# Editing a nanobody against a cupin domain-containing protein

Target sequence: MAFYRLFTGPDGQSHMEEYKPPNEMPATGLVFRKHEPGNFIDWHTAPRKQFLVTLEGEVEIGLGDGTVYRLGPGDMMLAEDLDGQGHTTRAVGEIPRVSIAIPVE

Starting nanobody, numbered sequentially along the chain: QVQLQESGGGLVQPGGSLRLSCAASGSVSSLAVVGWYRQPPGKQREWVATIFKSGKTGYADSVKGRFAISRDNAKNTVYLQMNDLKPEDTAVYYCNAFKGYSTSWGQGTQVTVSS

Modelled complex:
Amino acid sequence: MAFYRLFTGPDGQSHMEEYKPPNEMPATGLVFRKHEPGNFIDWHTAPRKQFLVTLEGEVEIGLGDGTVYRLGPGDMMLAEDLDGQGHTTRAVGEIPRVSIAIPVE
Amino acid sequence: QVQLQESGGGLVQPGGSLRLSCAASGSVSSLAVVGWYRQPPGKQREWVATIFKSGKTGYADSVKGRFAISRDNAKNTVYLQMNDLKPEDTAVYYCNAFKGYSTSWGQGTQVTVSS
């Protein structure tokens, strides 16, 4: 299972790196999401620092350099690209993407 | 879509200065980021400096303290002030926004630093 961190670099572009979260992180909420295959969210920034956990289905995260990351069940991403160009989000595959967003401090 | 056009390049001696301009056809203040990039002879294009919609700026390590990026919304233009120029700054300079990793690069403006 992959752990990723999505952040804004000094160039104003979102970048992805492997991430090792601490064993404990304060959280302020929990949001359940479901998106049908093909659902596309055009260039946007993360609304807040949050973990995204994919439970079912798959998502593609598109970056400004054309790189695409595909996340499936058990993959996690800390999204903190709060400014800059942001990223795209596309639900892919044959079944809906079911995910949890967990705002963290 | 906003179209961006570079100008202000030229030949300059080491230690000299130039100001590059990036003129926009639409509102430059509406863009999330505007970046300057450069392509040295025989090398790949590399990032130089970025200005965010908020006015926050970022610089590559090789130009920090020597280059300054700014935006003038009244003139609909982004500038790159280049001071203390060095031979390694010789390159074609490009500005780009939102589609900086697309195939939509312009002609650029040549900067040559030579004694």

The structures described here were computed, and every statement about binding comes from a prediction for the modelled interface, not from a measurement.

## Trial 1: T50L and Y101N

Predicted binding was greatly reduced by T50L in CDR2 with Y101N in CDR3. Binder T50 had rested against target D11 and hydrogen-bonded to its backbone. Leucine has no hydroxyl to make that bond, and it lay against target G84 and Q85 in a different pose. Position 101 had no stable contact before or after, so the lost hydrogen bond was the likelier cause. The starting design remained the parent sequence, the best so far and the base for further edits.

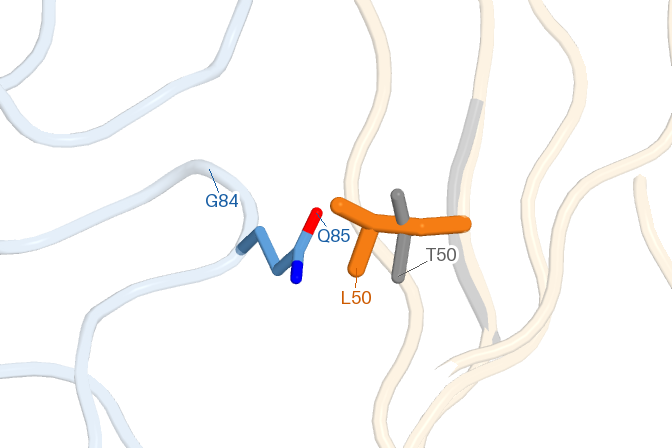
T50L near target G84 and Q85, with the old binder laid onto the new pose; in close-ups the old side chain is gray, the new one orange and target residues blue. Only one of the repeated predictions is pictured each time, with dashes for its possible hydrogen bonds; the discussion ignores those that don't recur across predictions.

## Trial 2: F52Y and K56G

The CDR2 pair F52Y and K56G scored far below the parent sequence. Binder F52 had packed against target T8, G12, D83 and G84, while binder K56 formed a salt bridge with D83. The variant could not be placed reliably on the target. Glycine removed the charge pairing and tyrosine added a hydroxyl to a closely surrounded ring, and either might have been responsible.

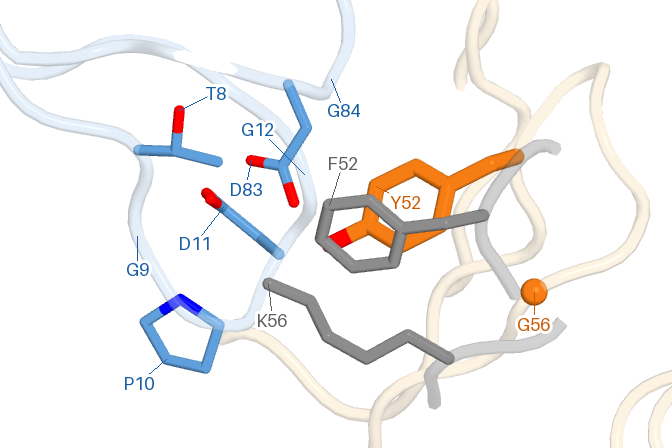
F52Y and K56G with target T8, G12, D83 and G84.

## Trial 3: F52N and F98M

With F52N and F98M, the nanobody was much less likely to bind, by the model, and its position became uncertain. Asparagine offered little of the flat, nonpolar surface that F52 had laid over target G12 and G84. In CDR3, F98 had hydrogen-bonded to target Q85 through its backbone, which methionine could in principle also do, making position 52 the stronger suspect.

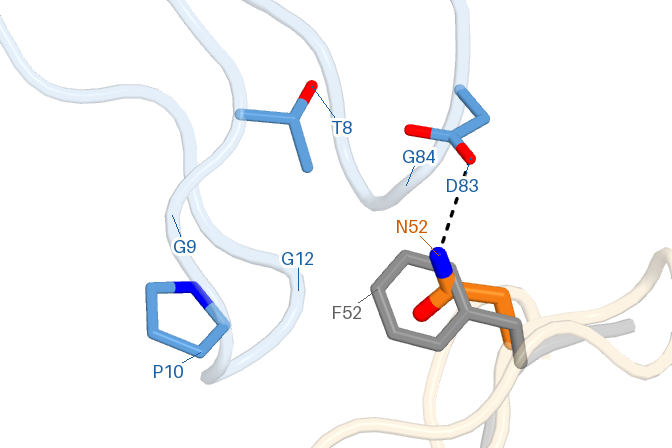
F52N with target T8, G12, D83 and G84.

## Trial 4: T50S and F98L

T50S together with F98L improved predicted binding. Serine kept the packing against target D11 and the hydrogen bond to its backbone, with one methyl group fewer than threonine. L98 exchanged the backbone hydrogen bond to target Q85 for packing against W43, G64 and Q85, and binder V33 in CDR1 now reached Q85 too. The smaller side chains may have allowed a closer fit, though their contributions could not be separated. This variant became the parent sequence.

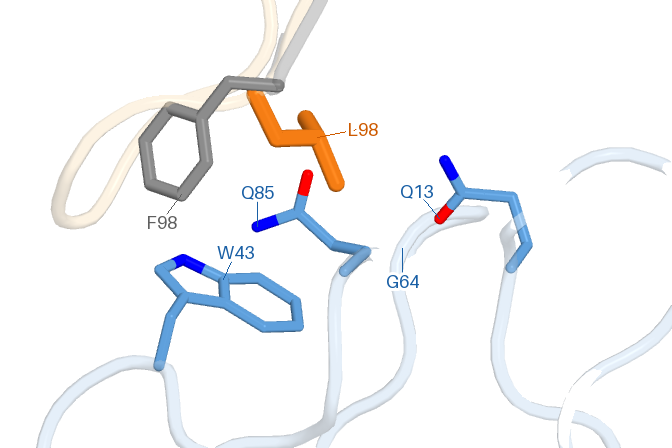
F98L with target Q13, W43, G64 and Q85.

## Trial 5: L98K and Y101W

The predicted effect of L98K with Y101W was negative. Lysine still lay against target G64 and Q85 but lost leucine's contact with W43. Binder Y101, which packed against target F40 in this parent sequence, gave way to a tryptophan that only grazed D42. Both edits thus gave up contact with an aromatic side chain, a plausible source of the decline.

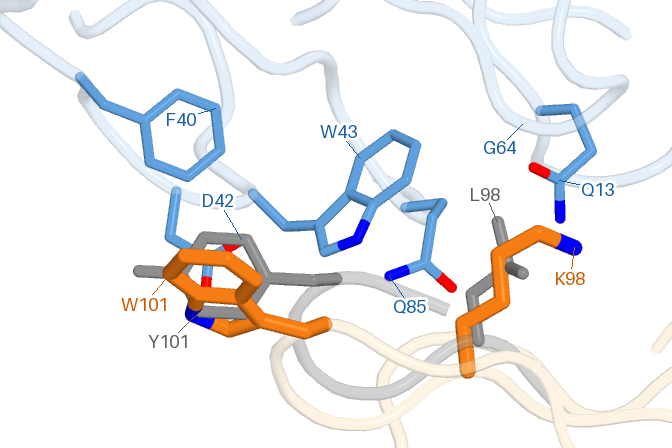
L98K and Y101W with target F40, D42, W43, G64 and Q85.

## Trial 6: L98K and Y101G

Pairing L98K with Y101G was also predicted to weaken binding. K98 sat against target Q13 and Q85, away from W43 and G64. Glycine had no ring to cover target F40 and made only a faint contact with W43. Since the largest and smallest residues at 101 both fared poorly, the shared lysine was a possible cause, as was the shared loss of tyrosine.

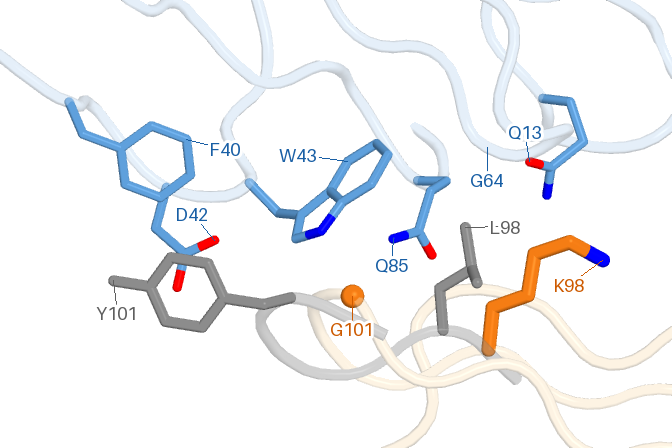
L98K and Y101G with target Q13, F40, W43 and Q85.

## Trial 7: A32S and L98K

A32S in CDR1, combined with L98K, scored below the parent sequence. Binder A32 had only brushed target G84 and Q85, whereas serine hydrogen-bonded to D42 and packed against W43. K98 kept W43 and Q85, lost G64 and hydrogen-bonded to Q13. The pose shifted, letting binder Y37 hydrogen-bond to Q13 and Q85, but binder V33 left target G12 and G84, and binder W47 left P10. The new polar bonds apparently did not make up for the lost packing.

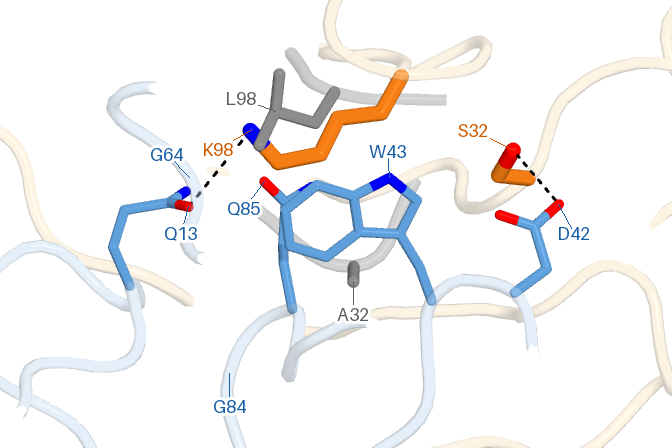
L98K and A32S with target Q13, D42, W43 and Q85.

## Trial 8: F52R and L98K

F52R with L98K sharply reduced predicted binding. No dependable pose remained in which to compare the former contacts of F52 and L98. The earlier lysine variants had suffered less, which pointed to the arginine. Although target D83 offered an opposite charge nearby, a flexible, charged chain was probably a poor substitute for a ring lying over G12 and G84.

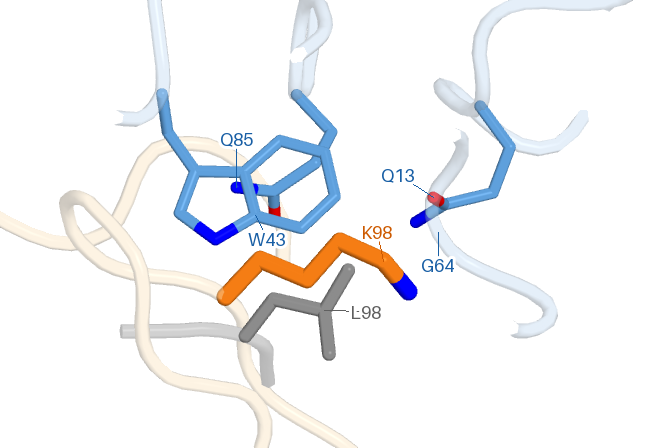
L98K with target W43, G64 and Q85, the variant laid onto the earlier design's pose.

## Trial 9: L98K and T103E

A variant carrying L98K and the CDR3 edit T103E scored well below the parent sequence. It adopted a different pose, in which K98 touched target W43 and Q85 but no longer G64. Neither threonine nor glutamate at 103 held a lasting contact with the target, so the local contacts did not explain the size of the drop.

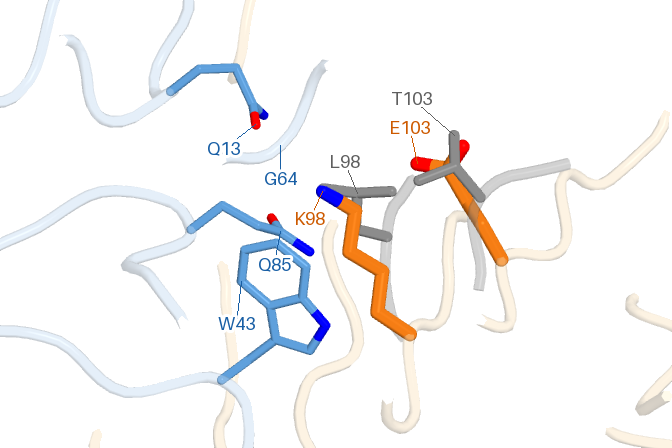
L98K and T103E with target Q13, W43, G64 and Q85.

## Trial 10: S50L and L98F

The predicted effect of S50L with L98F was strongly negative, and the model settled on no clear placement. Phenylalanine at 98 had been compatible with a defined pose in the starting design. Leucine at 50, however, again removed the hydroxyl that bonded to the target D11 backbone and added bulk, suggesting that this site needed a small polar residue.

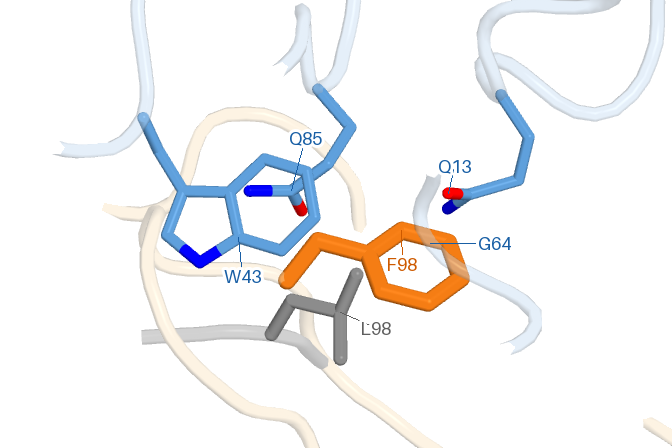
L98F with target W43, G64 and Q85, the variant laid onto the earlier design's pose.

## Trial 11: A32L and G100P

Predicted binding fell with A32L and the CDR3 edit G100P. Like alanine, L32 only skimmed target G84 and Q85. Binder G100 had made a backbone hydrogen bond to target W43, which proline merely brushed. Proline lacks an amide hydrogen and stiffens the chain, so it may have reshaped the loop. Binder V33 lost G84 and Q85, and L98 lost G64. New packing of F52 on P10 and L98 on G12, and a bond from the K99 backbone to Q85, evidently did not compensate.

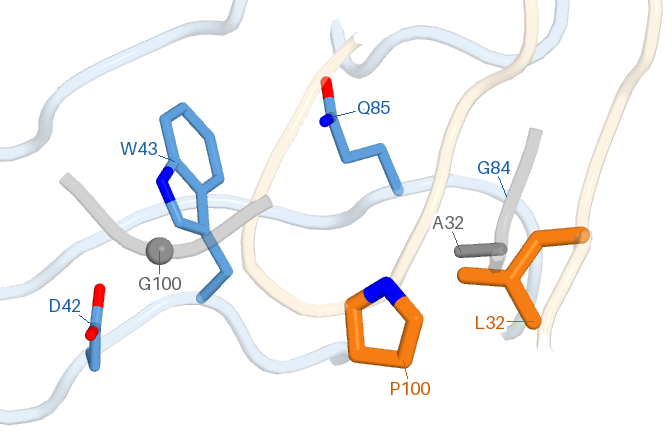
A32L and G100P with target D42, W43, G84 and Q85.

## Trial 12: S50T and Y101I

S50T with Y101I was predicted to weaken binding substantially. Threonine kept serine's hydrogen bond and packing at target D11. I101 lay against target W43 where tyrosine had met F40, and binder V33 lost Q85. These modest changes did not readily account for so large a decline.

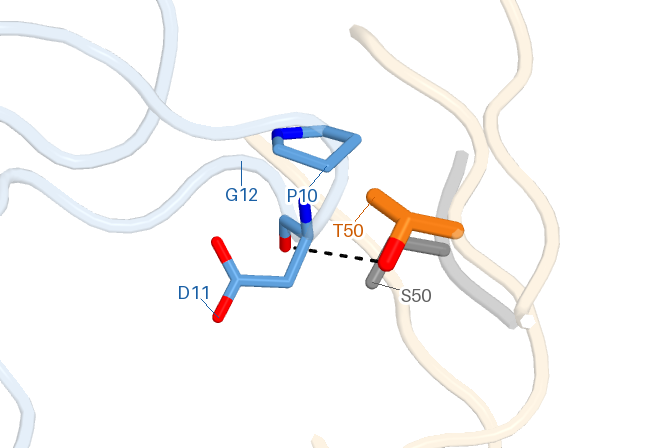
S50T with target P10, D11 and G12.

## Trial 13: S50H and F52H

Introducing both S50H and F52H made binding far less likely, by the model. In a different pose, H50 lay against target G84, having given up the bond to D11. H52 packed against target H44 and Q85 and hydrogen-bonded to the G84 backbone, leaving T8, G12 and D83. A bulkier residue at 50 and a more polar ring at 52 seemed unable to preserve the original fit.

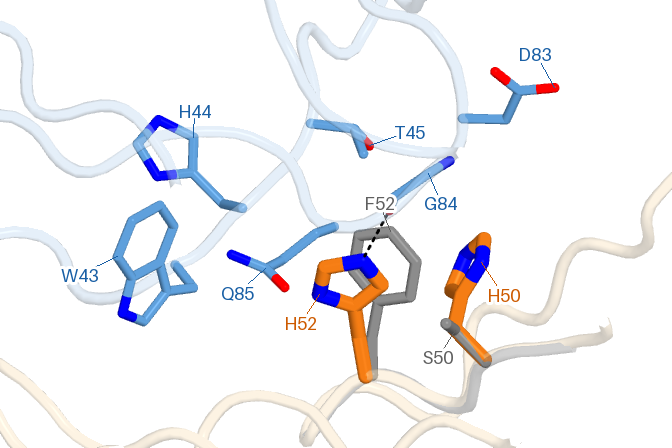
F52H and S50H with target H44, G84 and Q85, the old binder laid onto the new pose.

## Trial 14: A32F and F52Y

A32F with F52Y scored far below the parent sequence, and the complex had no reliable arrangement. A large ring replaced the alanine at the edge of target G84 and Q85 and may have crowded them. Tyrosine at 52 had now accompanied a severe loss with and without K56, hinting that even an added hydroxyl disturbed the packing around target G12.

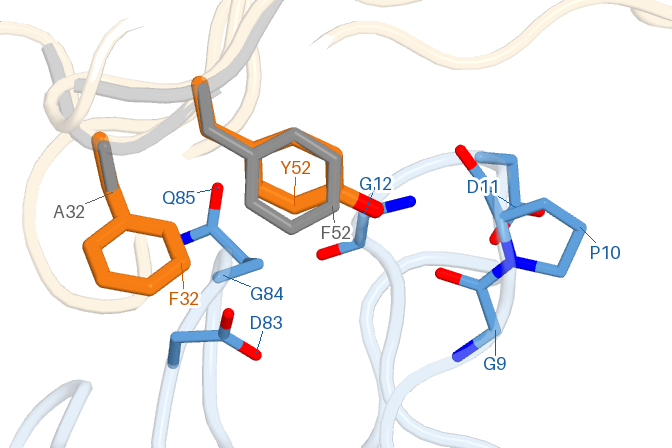
F52Y and A32F with target G12, D83, G84 and Q85, the variant laid onto the earlier design's pose.

## Trial 15: S50T and Y101S

Predicted binding dropped steeply with S50T and Y101S. T50 again preserved the contacts with target D11, while position 101 moved from target F40 to W43. Binder V33 lost Q85 and binder L98 lost G64, both contacts gained in trial 4. The resemblance to trial 12 suggested a cost from threonine's extra methyl group, although both variants also lacked Y101.

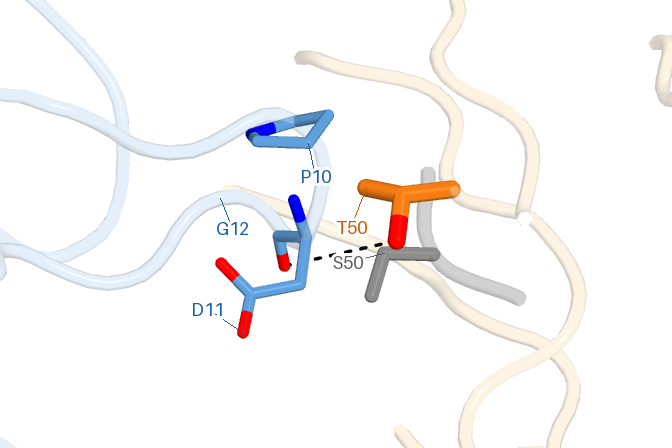
S50T with target P10, D11 and G12.

## Trial 16: L98G and K99R

The CDR3 edits L98G and K99R were predicted to strengthen binding. Glycine gave up leucine's packing and only lightly touched target Q13, G64 and Q85. Binder K99 had held no persistent contact, whereas arginine brushed target D42, W43, G64 and Q85. Binder G100 also gained a backbone-to-backbone hydrogen bond with target G64. Glycine's flexibility may have let the loop reach that bond, and arginine may have suited the acidic D42, but neither edit was tested alone. Both were carried into the new parent sequence.

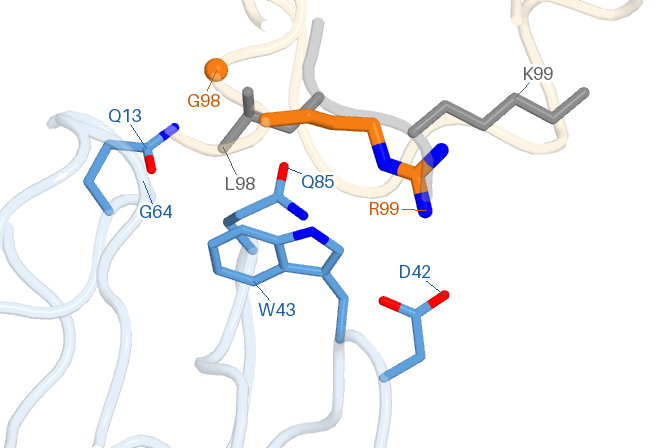
L98G and K99R with target Q13, D42, W43, G64 and Q85.

## Trial 17: F52W and T103L

F52W with T103L had a large negative predicted effect and left the pose unresolved. Tryptophan was perhaps too large for the space F52 filled between target T8, G12, D83 and G84. Binder T103 had no stable contact, but its replacement had also accompanied a large loss in trial 9, so an indirect effect remained possible.

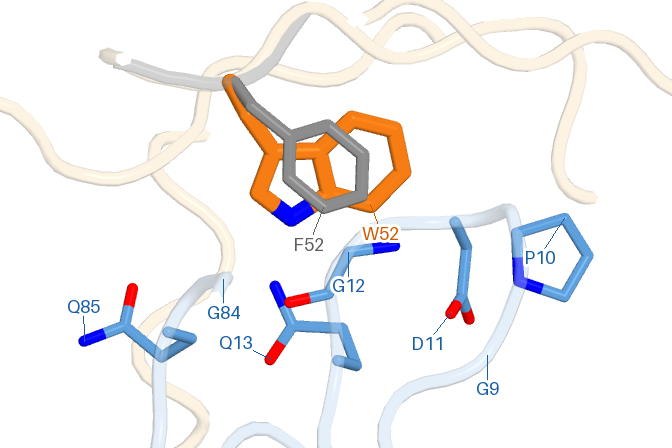
F52W with target G12, G84 and Q85, the variant laid onto the earlier design's pose.

## Trial 18: G58S and Y101T

Combining G58S in CDR2 with Y101T reduced predicted binding. Binder G58 had just grazed target P10, and serine added a hydrogen bond to its backbone. Y101 had no consistent contact in this parent sequence, and threonine only brushed target G64. Meanwhile binder F52 lost target T8, so the new bond may have come at the expense of the ring's fit.

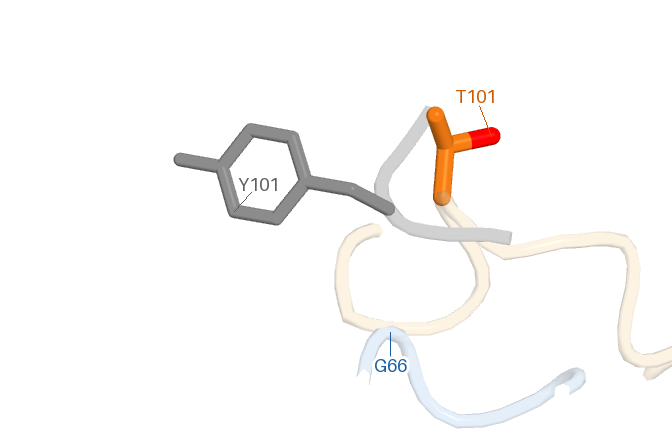
Y101T with target G66.

## Trial 19: V33S and S50G

The variant with V33S and S50G scored far below the parent sequence and could not be positioned with confidence. Binder V33 had packed against target G12, G84 and Q85, and serine offered a smaller, polar surface in its place. Glycine at 50 removed the hydroxyl that bonded to the target D11 backbone. Either loss could have undermined the interface.

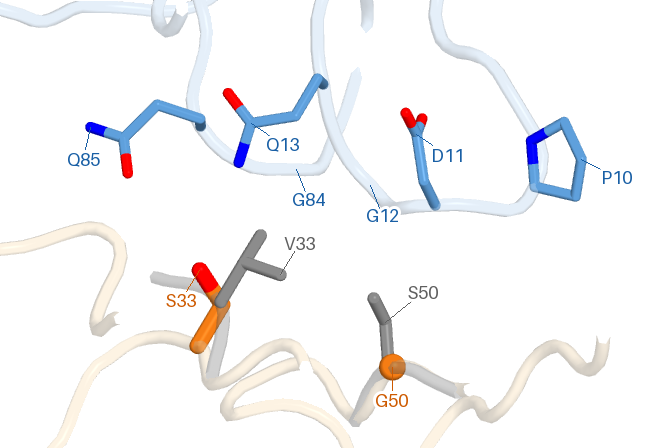
V33S and S50G with target D11, G12, G84 and Q85, the variant laid onto the earlier design's pose.

## The overall best design and what the target wants

The best design came from trial 16 and differed from the start by T50S, F98G and K99R. It scored above the starting design, and its interface was predicted with confidence.

Final sequence: QVQLQESGGGLVQPGGSLRLSCAASGSVSSLAVVGWYRQPPGKQREWVASIFKSGKTGYADSVKGRFAISRDNAKNTVYLQMNDLKPEDTAVYYCNAGRGYSTSWGQGTQVTVSS

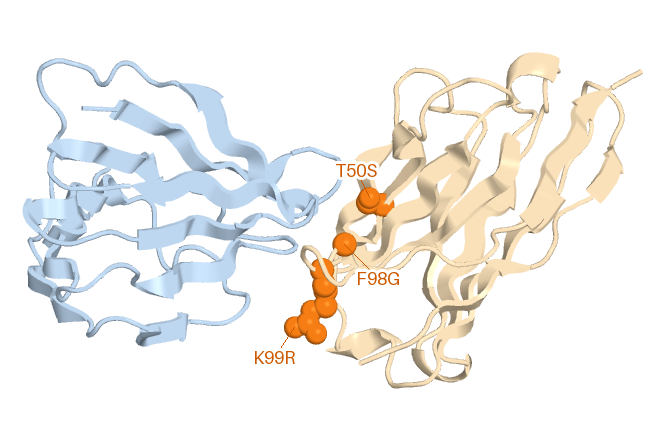
The final complex, with the target pale blue, the binder pale orange and side chains that differ from the start shown as orange spheres.

The predictions favored a binder that fitted closely over target residues T8 to G12 and D83 to Q85. Glycines expose their backbone, which probably explained the fit of the small nonpolar V33 and the flat F52 against target G12 and G84. Binder W47 covered target P10 and D11, and K56 supplied a positive charge for D83. Position 50 did best with a small hydroxyl side chain bonded to the D11 backbone, serine being present in both improved designs. In CDR3, the predictions favored G98, R99 and G100 together, with the G100 backbone bonded to target G64.

Changes to avoid, by the model, included any tested replacement of F52, leucine, histidine or glycine at 50, serine at 33, lysine at 98 and proline at 100. No variant altering A32, Y101 or T103 improved predicted binding either. Because edits always came in pairs, these preferences were inferences about individual positions. More broadly, the predictions did not favor new hydrogen bonds when they came with lost packing around target T8, P10, G12 and G84.